# Editing a minibinder against a Vibrio DUF6950 domain-containing protein

This site asks a binder to cover two kinds of surface at once. On one side, helices present long, positively charged lysine and arginine side chains. Beside them lie small residues, a leucine, histidines and exposed backbone. The binder must satisfy charges and hydrogen bonds while shielding nonpolar surface from water.

The target is a DUF6950 domain-containing protein from Vibrio, possibly a single domain of it: MDLVAINTVLRRYRNKKLVYGELDCNLMFLEIFEPELFKIMQGRYTTTRGGARVAKKETGHASVKSFVIASDKYKQKSFNAISAGDILINGLHVAICLGHYTFNLDGEVFKLIETRHFKHCLVFSRE

The starting design is a helical minibinder of 63 residues: DVEILRELARSGALNPEQLDAIEEITEAYLEELDDEEDDEEFDELWEILEIIQRRSNAFHRAQ

Predicted structure:
């Protein structure tokens, strides 16, 4: 778990507005955890549906959720066991836990939100 | 069936567990689609996931 590398990526997203295909939560996840897929995906879509189509074509999965569930690199864990660097997923939304705060796309702007607000999310750790 | 999933996703009466169940079914259909044959069905299933997401978000904000 390399929090410095994670924070380096997240600084580019912080306080920025959502731009599908350039600055979105799926690209944020990919830039941190799947940099080869990030290179493949960035710039190839302008809508969520367009991104889903490209992802399905390139990986066989239309969403980060489906991709992570199918991959043996990611292990699901209880929210109570969450730690910094863990991945939170609620449907189509992806956030990154940093400890007490979680980095999340809130509305259309990337912000830090207290981690306790994400108890409903699936939690994964990268092995 | 896609029409049934859409009707359920738009229902105002579903609780979070029911929304999760519909999401899983919709995701399973998306996983099984062949890009070459089913562009229109892909779009419909993706729209259903977006509806589910909006409802889930609204429910959790009320918490």
């Amino acid at each position: 778990m390399d929090l410095v590398a994670i924070n380096t990526v997240l600084r580019r997203y912080r306080n920025k507005k959502l731009v599908y295909g350039e600055l979105d939560c799926n690209l944020m996840f990919l830039e941190i955890f799947e940099p080869e897929l990030f290179k493949i995906m960035q710039g190839r879509y302008t809508t969520t549906r367009g991104g889903a189509r490209v992802a399905k074509k390139e990986t066989g999965h239309a969403s980060v959720k489906s991709f992570v569930i199918a991959s043996d690199k990611y292990k699901q864990k209880s929210f109570n066991a969450i730690s910094a660097g863990d991945i939170l997923i609620n449907g189509l939304h992806v956030a990154i836990c940093l400890g007490h705060y979680t980095f999340n796309l809130d509305g259309e702007v990337f912000k830090l939100i207290e981690t306790r607000h994400f108890k409903h999310c699936l939690v994964f750790s990268r092995e | 069936d896609v029409e049934i999933l859409r009707e359920l996703a738009r229902s105002g009466a579903l609780n979070p567990e029911q929304l999760d169940a519909i999401e899983e079914i919709t995701e399973a259909y998306l996983e099984e689609l062949d890009d070459e044959e089913d562009d229109e069905e892909f779009d419909e299933l993706w729209e259903i996931l977006e509806i589910i997401q909006r409802r889930s978000n609204a429910f959790h904000r009320a918490q």

All structures and binding changes here are computed predictions, not experimental observations. Each round edits the best design so far, which at first is the starting design.

## Round 1: p.Glu27Lys

Binder Glu27, in helix 2, lies against target Lys65 and forms a salt bridge with it. Against the target, the p.Glu27Lys variant is predicted to perform far worse than the best design so far. No reliable bound arrangement emerges. Reversing the charge probably turns attraction to target Lys65 into repulsion, and the edit is dropped.

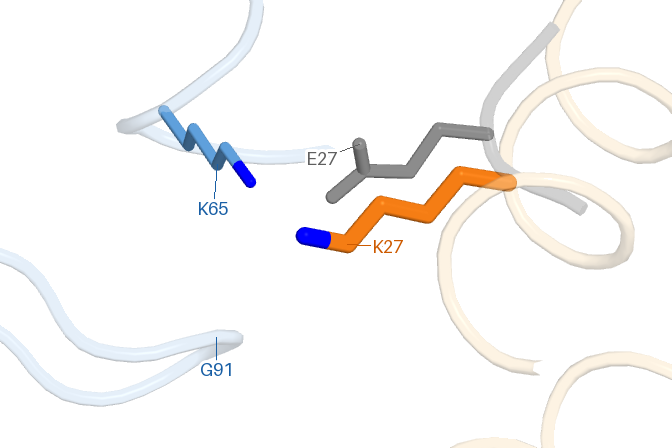
Close-up of p.Glu27Lys with target Lys65 and Gly91, showing the old side chain in gray, the new one in orange and target residues in blue. These views use one predicted model apiece and draw its polar contacts as dashes; the text goes by what most predictions agree on, which may be fewer bonds.

## Round 2: p.Asp39Asn/p.Glu50Leu/p.Gln53Tyr

In binder helix 3, Asp39 forms a salt bridge with target Arg53, and Glu50 hydrogen-bonds to target Thr48. Binder Gln53 hydrogen-bonds to the backbone of target Asn90 and Leu92. The binder carrying these edits is predicted to underperform the best design so far by a wide margin. Its placement is too uncertain to read contacts. Lost polar pairings may be responsible, but no edit can be singled out, and none is kept.

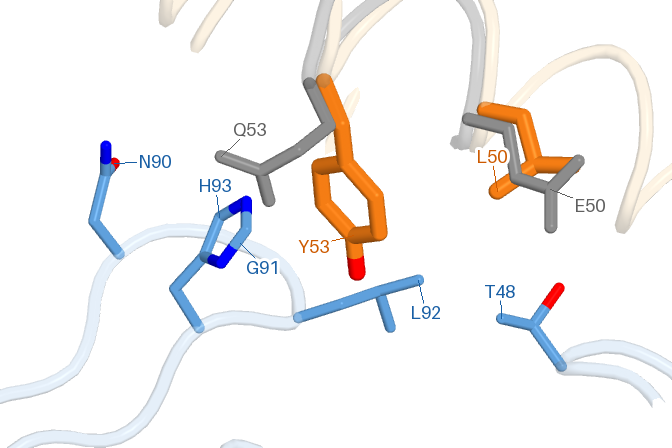
Close-up of p.Gln53Tyr and p.Glu50Leu with target Thr48, Asn90, Gly91, Leu92 and His93.

## Round 3: p.Glu27Phe/p.Phe42Ala/p.Asp43Tyr

Binder Glu27 pairs with target Lys65, and binder Asp43 with target Arg49 and Arg53. Binder Phe42, in helix 3, rests against target Ala52, Arg53, Lys56 and Ala62. The edits leave a much weaker predicted binder, with no dependable docking. Removing acids and a large nonpolar ring together plausibly costs both attraction and fit. The set is discarded.

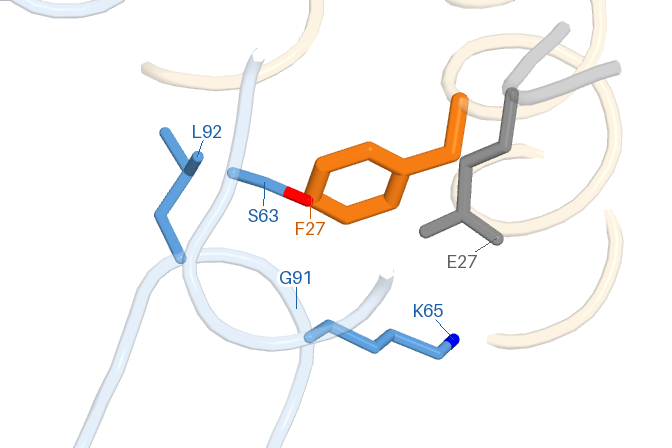
Close-up of p.Glu27Phe with target Ser63, Lys65, Gly91 and Leu92.

## Round 4: p.Glu32Lys/p.Phe42Leu/p.Leu49Tyr/p.Gln53Glu

Binder Glu32 grazes target Lys56, Phe42 covers the patch around target Ala52, Leu49 meets target Leu92, and Gln53 bonds to the target backbone. Against the target, this variant is predicted to perform far worse than the best design so far. The model cannot place it reliably. Glutamate lacks glutamine's hydrogen-bond donor, and the nonpolar swaps change shape, so several causes are possible. None of the edits stays.

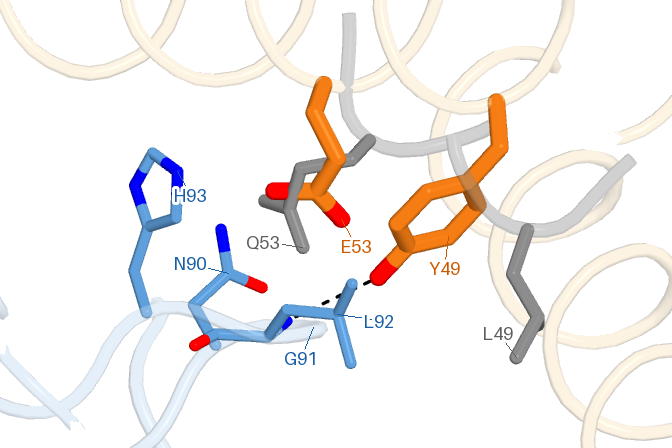
Close-up of p.Gln53Glu and p.Leu49Tyr with target Asn90, Gly91, Leu92 and His93.

## Round 5: p.Asn57Leu

Binder Asn57, late in helix 3, only brushes target Asn90 and His93. The binder carrying p.Asn57Leu roughly matches the best design so far in predicted binding. The leucine settles against target His93, but added nonpolar contact here apparently brings little. Asparagine stays.

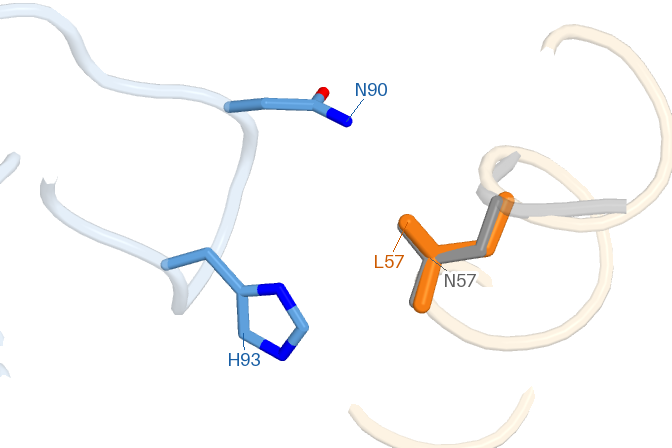
Close-up of p.Asn57Leu with target Asn90 and His93.

## Round 6: p.Glu7Arg

Binder Glu7 sits in helix 1, without lasting contact with the target. p.Glu7Arg leaves the design a stronger predicted binder. The arginine makes no lasting contact either, so the interface does not explain the gain. The edit is carried forward.

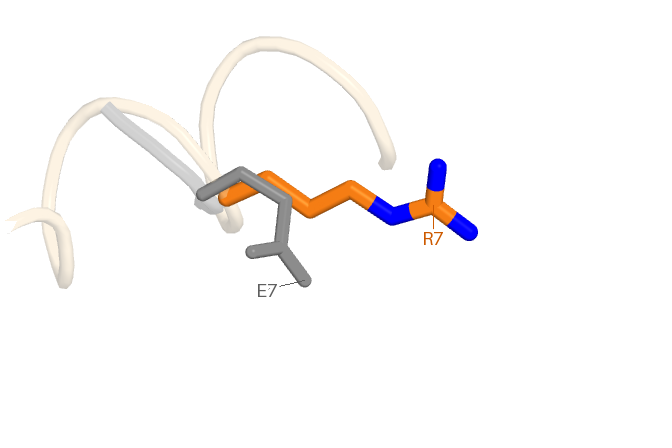
Close-up of p.Glu7Arg, with no target residue near enough to draw.

## Round 7: p.Asn57Asp

In the current model, binder Asn57 hydrogen-bonds to target His93. Against the target, the p.Asn57Asp variant is predicted to perform better than the best design so far. Aspartate keeps that bond, although binder Leu49 loses contact with target Leu92. A charged acceptor may suit the histidine better than neutral asparagine or leucine does. The edit is kept.

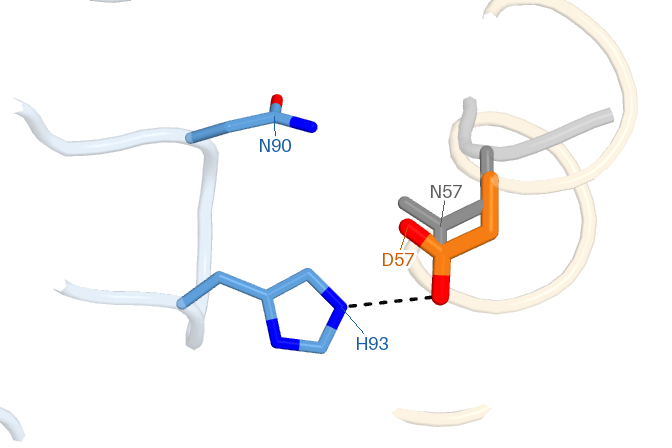
Close-up of p.Asn57Asp with target Asn90 and His93.

## Round 8: p.Leu33Val

Binder Leu33, in the loop between helices 2 and 3, grazes target Lys56. The binder carrying p.Leu33Val is expected to bind about as well as the best design so far. Valine is similarly peripheral, while binder Asp35 now leans on target Lys56. Side-chain size seems to matter little here, and the edit is not adopted.

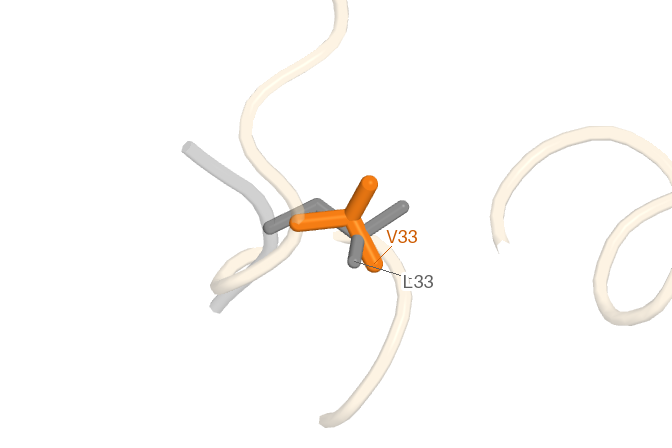
Close-up of p.Leu33Val, with no target residue within drawing range.

## Round 9: p.Asp39Thr/p.Gln53Tyr/p.Ala62Tyr/p.Gln63Asn

Binder Asp39 pairs with target Arg53, and binder Gln53 bonds to the backbone of target Asn90 and Leu92. Binder Ala62 and Gln63, at the chain's end, have no stable partners. The edits leave a far weaker predicted binder.

The pose shifts. Binder Thr39 stays against target Arg53 without a salt bridge, and binder Tyr53 touches target Gly91 and Leu92 without the backbone bonds. Binder Asp57 loses its bond to target His93, and binder Trp46 leaves target Ala62. Tyrosine may fit position 53 poorly, though it is never tested alone. All are dropped.

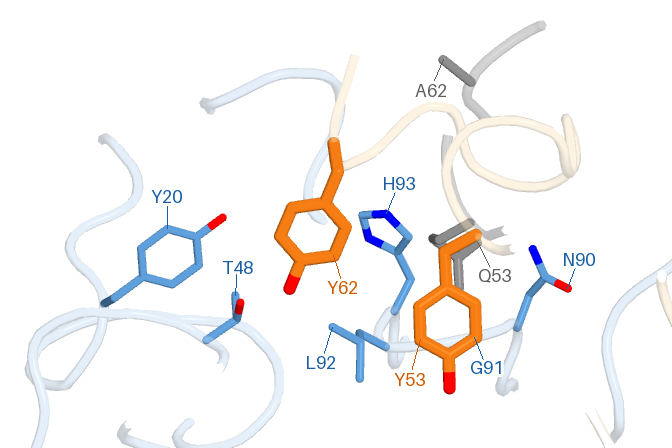
Close-up of p.Gln53Tyr and p.Ala62Tyr with target Tyr20, Thr48, Asn90, Gly91, Leu92 and His93.

## Round 10: p.Glu27Asp/p.Leu33Asn/p.Glu50Asp

Binder Glu27 pairs with target Lys65, Leu33 skims target Lys56, and Glu50 bonds to target Thr48. Against the target, this variant is predicted to perform far worse than the best design so far. No trustworthy complex emerges. The acids keep their charge but lose reach, and the loop loses a nonpolar residue, any of which might matter. The set is rejected.

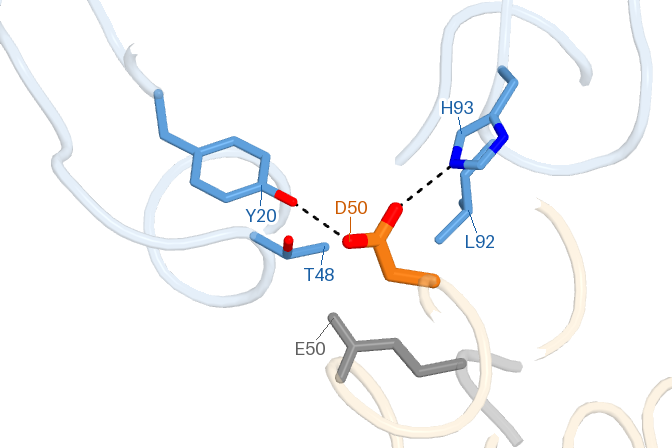
Close-up of p.Glu50Asp with target Tyr20, Thr48, Leu92 and His93.

## Round 11: p.Glu31Lys/p.Glu37Met/p.Glu50Met/p.Ala62Leu

Binder Glu31, in helix 2, hydrogen-bonds to target His61 and, through its backbone, to target Lys56. Binder Glu50 bonds to target Thr48, while binder Glu37 and Ala62 have no regular partners. The binder carrying these edits is predicted to fall far short of the best design so far.

Binder Lys31 and Met50 lose the bonds to target His61 and Thr48, and binder Glu27 loses its salt bridge to target Lys65. Binder Met37 gains contact with target Lys56. Stripping acids from a binder facing a basic surface probably outweighs that gain. Nothing is kept.

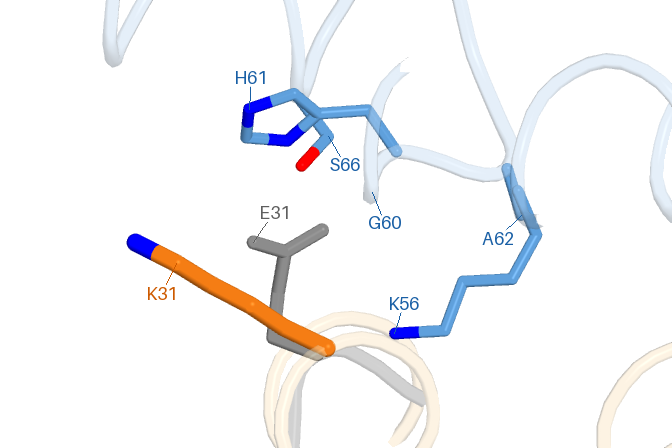
Close-up of p.Glu31Lys with target Lys56, Gly60, His61, Ala62 and Ser66.

## Round 12: p.Tyr29Leu/p.Asp35Pro/p.Asp39Ala

Binder Tyr29, in helix 2, and Asp35, in the following loop, make no persistent target contact. Binder Asp39 holds target Arg53 through a salt bridge and a backbone hydrogen bond. The edits leave the design a stronger predicted binder.

Binder Pro35 nestles against target Arg53 and Lys56, and binder Glu36 gains a salt bridge to target Lys57. Binder Leu29 stays clear of the target, Ala39 only grazes target Arg53, and Leu30 loses its backbone bond to target Lys56. Proline may stiffen the loop in a useful shape, though its contribution is not isolated. All three edits go forward, so the salt bridge from position 39 appears dispensable in this setting.

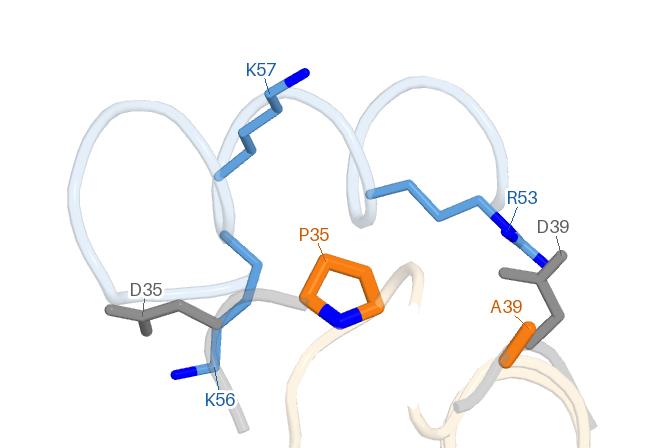
Close-up of p.Asp35Pro and p.Asp39Ala with target Arg53, Lys56 and Lys57, the old binder laid onto the new pose.

## Round 13: p.Glu36Asp

Binder Glu36 reaches from the loop to form a salt bridge with target Lys57. Against the target, the p.Glu36Asp variant is predicted to perform on par with the best design so far. The bridge survives, and binder Pro35 also meets target Lys57. The flexible lysine probably accommodates either acid. Glutamate is retained.

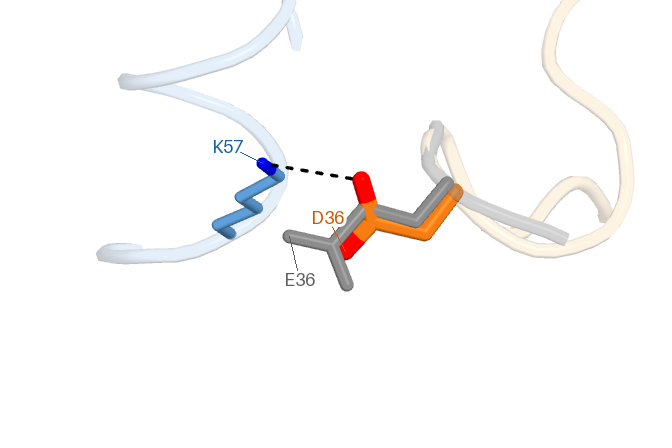
Close-up of p.Glu36Asp with target Lys57.

## Round 14: p.Phe42Arg

Binder Phe42 lies on target Ala52, Arg53, Lys56 and Ala62. The binder carrying p.Phe42Arg is predicted to bind far more weakly than the best design so far. Arginine finds no stable contact, and the binder loop loses its Pro35 contact with target Arg53 and its Glu36 bridge to target Lys57. New hydrogen bonds to target Ser66 and Asn90 do not compensate. This patch likely needs nonpolar cover, and its basic rim would repel arginine. Phenylalanine stays.

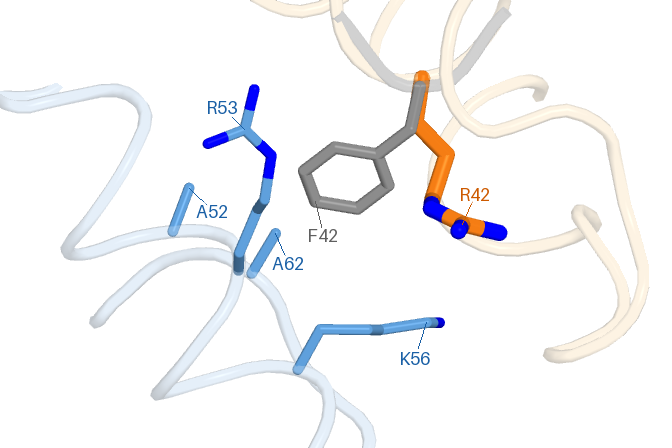
Close-up of p.Phe42Arg with target Ala52, Arg53, Lys56 and Ala62.

## Round 15: p.Glu27Asp

Binder Glu27 still lies along target Lys65 and pairs with its charge. p.Glu27Asp leaves an about equally good predicted binder. Aspartate gives up the close packing but keeps the salt bridge, suggesting that charge matters more than length. The predicted loss in round 10 may therefore stem from the other edits, although the background has since changed. The edit is not adopted.

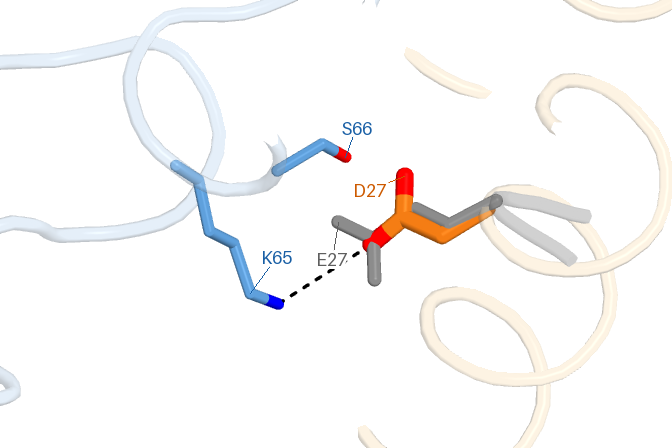
Close-up of p.Glu27Asp with target Lys65 and Ser66.

## Round 16: p.Leu33Val/p.Glu36Asp/p.Arg55Lys/p.His60Arg

Binder Leu33 skims target Lys56, and Glu36 pairs with target Lys57. In binder helix 3, Arg55 has no lasting partner and His60 rests against target His120. Against the target, this variant is predicted to perform better than the best design so far.

Each new residue keeps its predecessor's role. Binder Leu30 regains its backbone bond to target Lys56, and binder Pro35 adds contact with target Lys57. The loop edits were each neutral alone, so the gain may come from the helix 3 edits or from the combination. All four are carried forward.

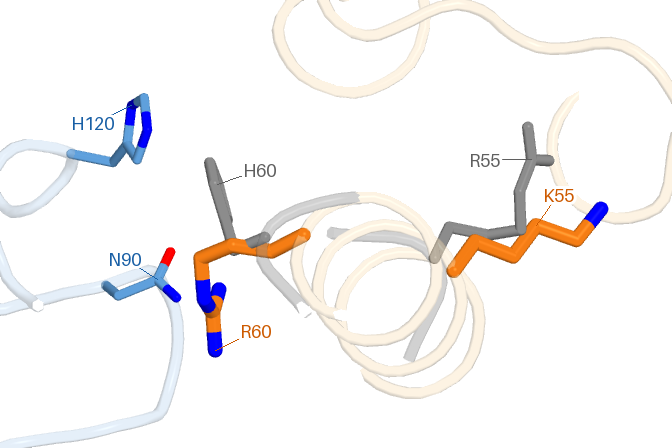
Close-up of p.His60Arg and p.Arg55Lys with target Asn90 and His120.

## Round 17: p.Glu27Trp

Binder Glu27 maintains its salt bridge with target Lys65. The binder carrying p.Glu27Trp is predicted to underperform the best design so far by a large margin. Tryptophan lies against target Ser63 and Leu92 instead. Binder Glu31 loses its bond to target His61, and binder Gln53 its bond to the backbone of target Asn90. The ring seems both to forfeit the charge pair and to unsettle other contacts. It is discarded.

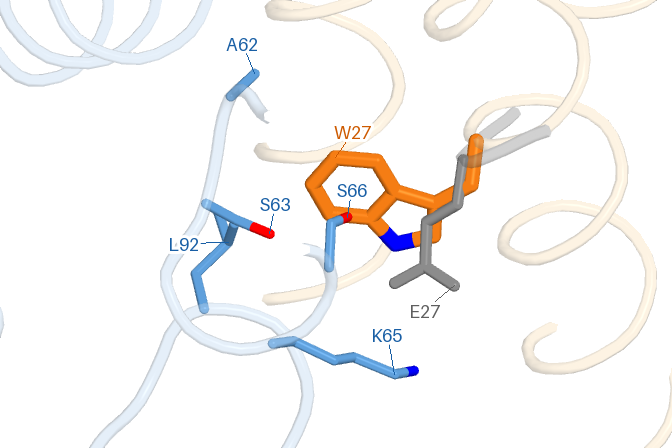
Close-up of p.Glu27Trp with target Ala62, Ser63, Lys65, Ser66 and Leu92.

## Round 18: p.Leu30Asp

Binder Leu30, in helix 2, hydrogen-bonds to target Lys56 through its backbone. p.Leu30Asp leaves a far weaker predicted binder. Aspartate keeps that bond and adds others to target Ala62, Ser63 and Ser66. However, binder Glu31 loses its bond to target His61, Pro35 leaves target Arg53, and Phe42 leaves target Ala62. Taking a carboxylate out of water and disturbing nearby packing may cost more than the new bonds return. Leucine stays.

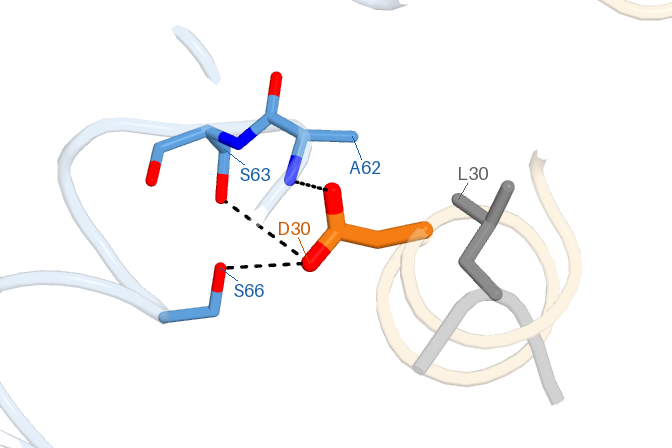
Close-up of p.Leu30Asp with target Ala62, Ser63 and Ser66.

## The final design and what the target favors

The best design overall is the one from round 16: DVEILRRLARSGALNPEQLDAIEEITEALLEEVDPDEDAEEFDELWEILEIIQRKSDAFRRAQ

It carries p.Glu7Arg/p.Tyr29Leu/p.Leu33Val/p.Asp35Pro/p.Glu36Asp/p.Asp39Ala/p.Arg55Lys/p.Asn57Asp/p.His60Arg. It is predicted to bind far better than the starting design, and its interface is modelled with confidence.

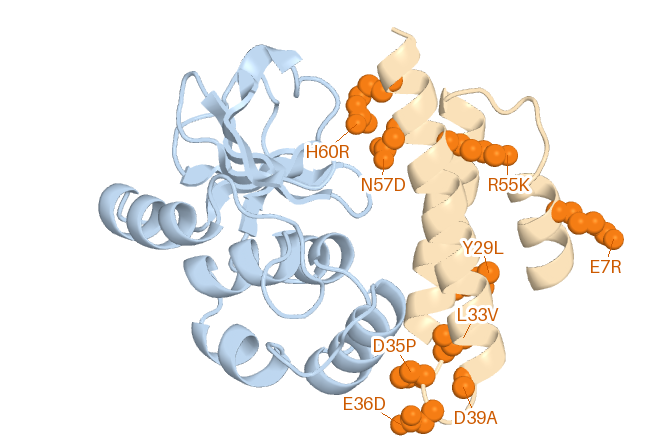
The whole final complex, with the target in pale blue, the binder in pale orange and side chains that differ from the start as orange spheres.

The predictions favor an aromatic center surrounded by well-placed acids. Binder Phe42 and Trp46 cover the patch around target Ala52 and Ala62, with binder Trp46 and Leu49 meeting target Leu92. Binder Glu23 and Glu27 pair with target Lys65, Asp36 with target Lys57, and Asp43 with target Arg53. Either acid serves at binder positions 27 and 36. Of these central and acidic positions, only 27, 36 and 42 are tested singly.

Hydrogen bonds complete the interface: binder Glu31 to target His61, Glu50 to target Thr48, Gln53 to the backbone of target Asn90 and Leu92, and Asp57 to target His93. Aspartate is favored over asparagine or leucine at binder position 57. Every set that changes binder Glu50 or Gln53 fares far worse in prediction, so both are best retained, though neither is isolated. Binder Pro35, against the target's basic helix, and Arg60, against target His120, each belong to a favored combination.

The predictions disfavor a positive charge at binder positions 27 and 42, a bulky aromatic in place of the acid at 27, and aspartate in place of the leucine at 30, even when such edits create new contacts.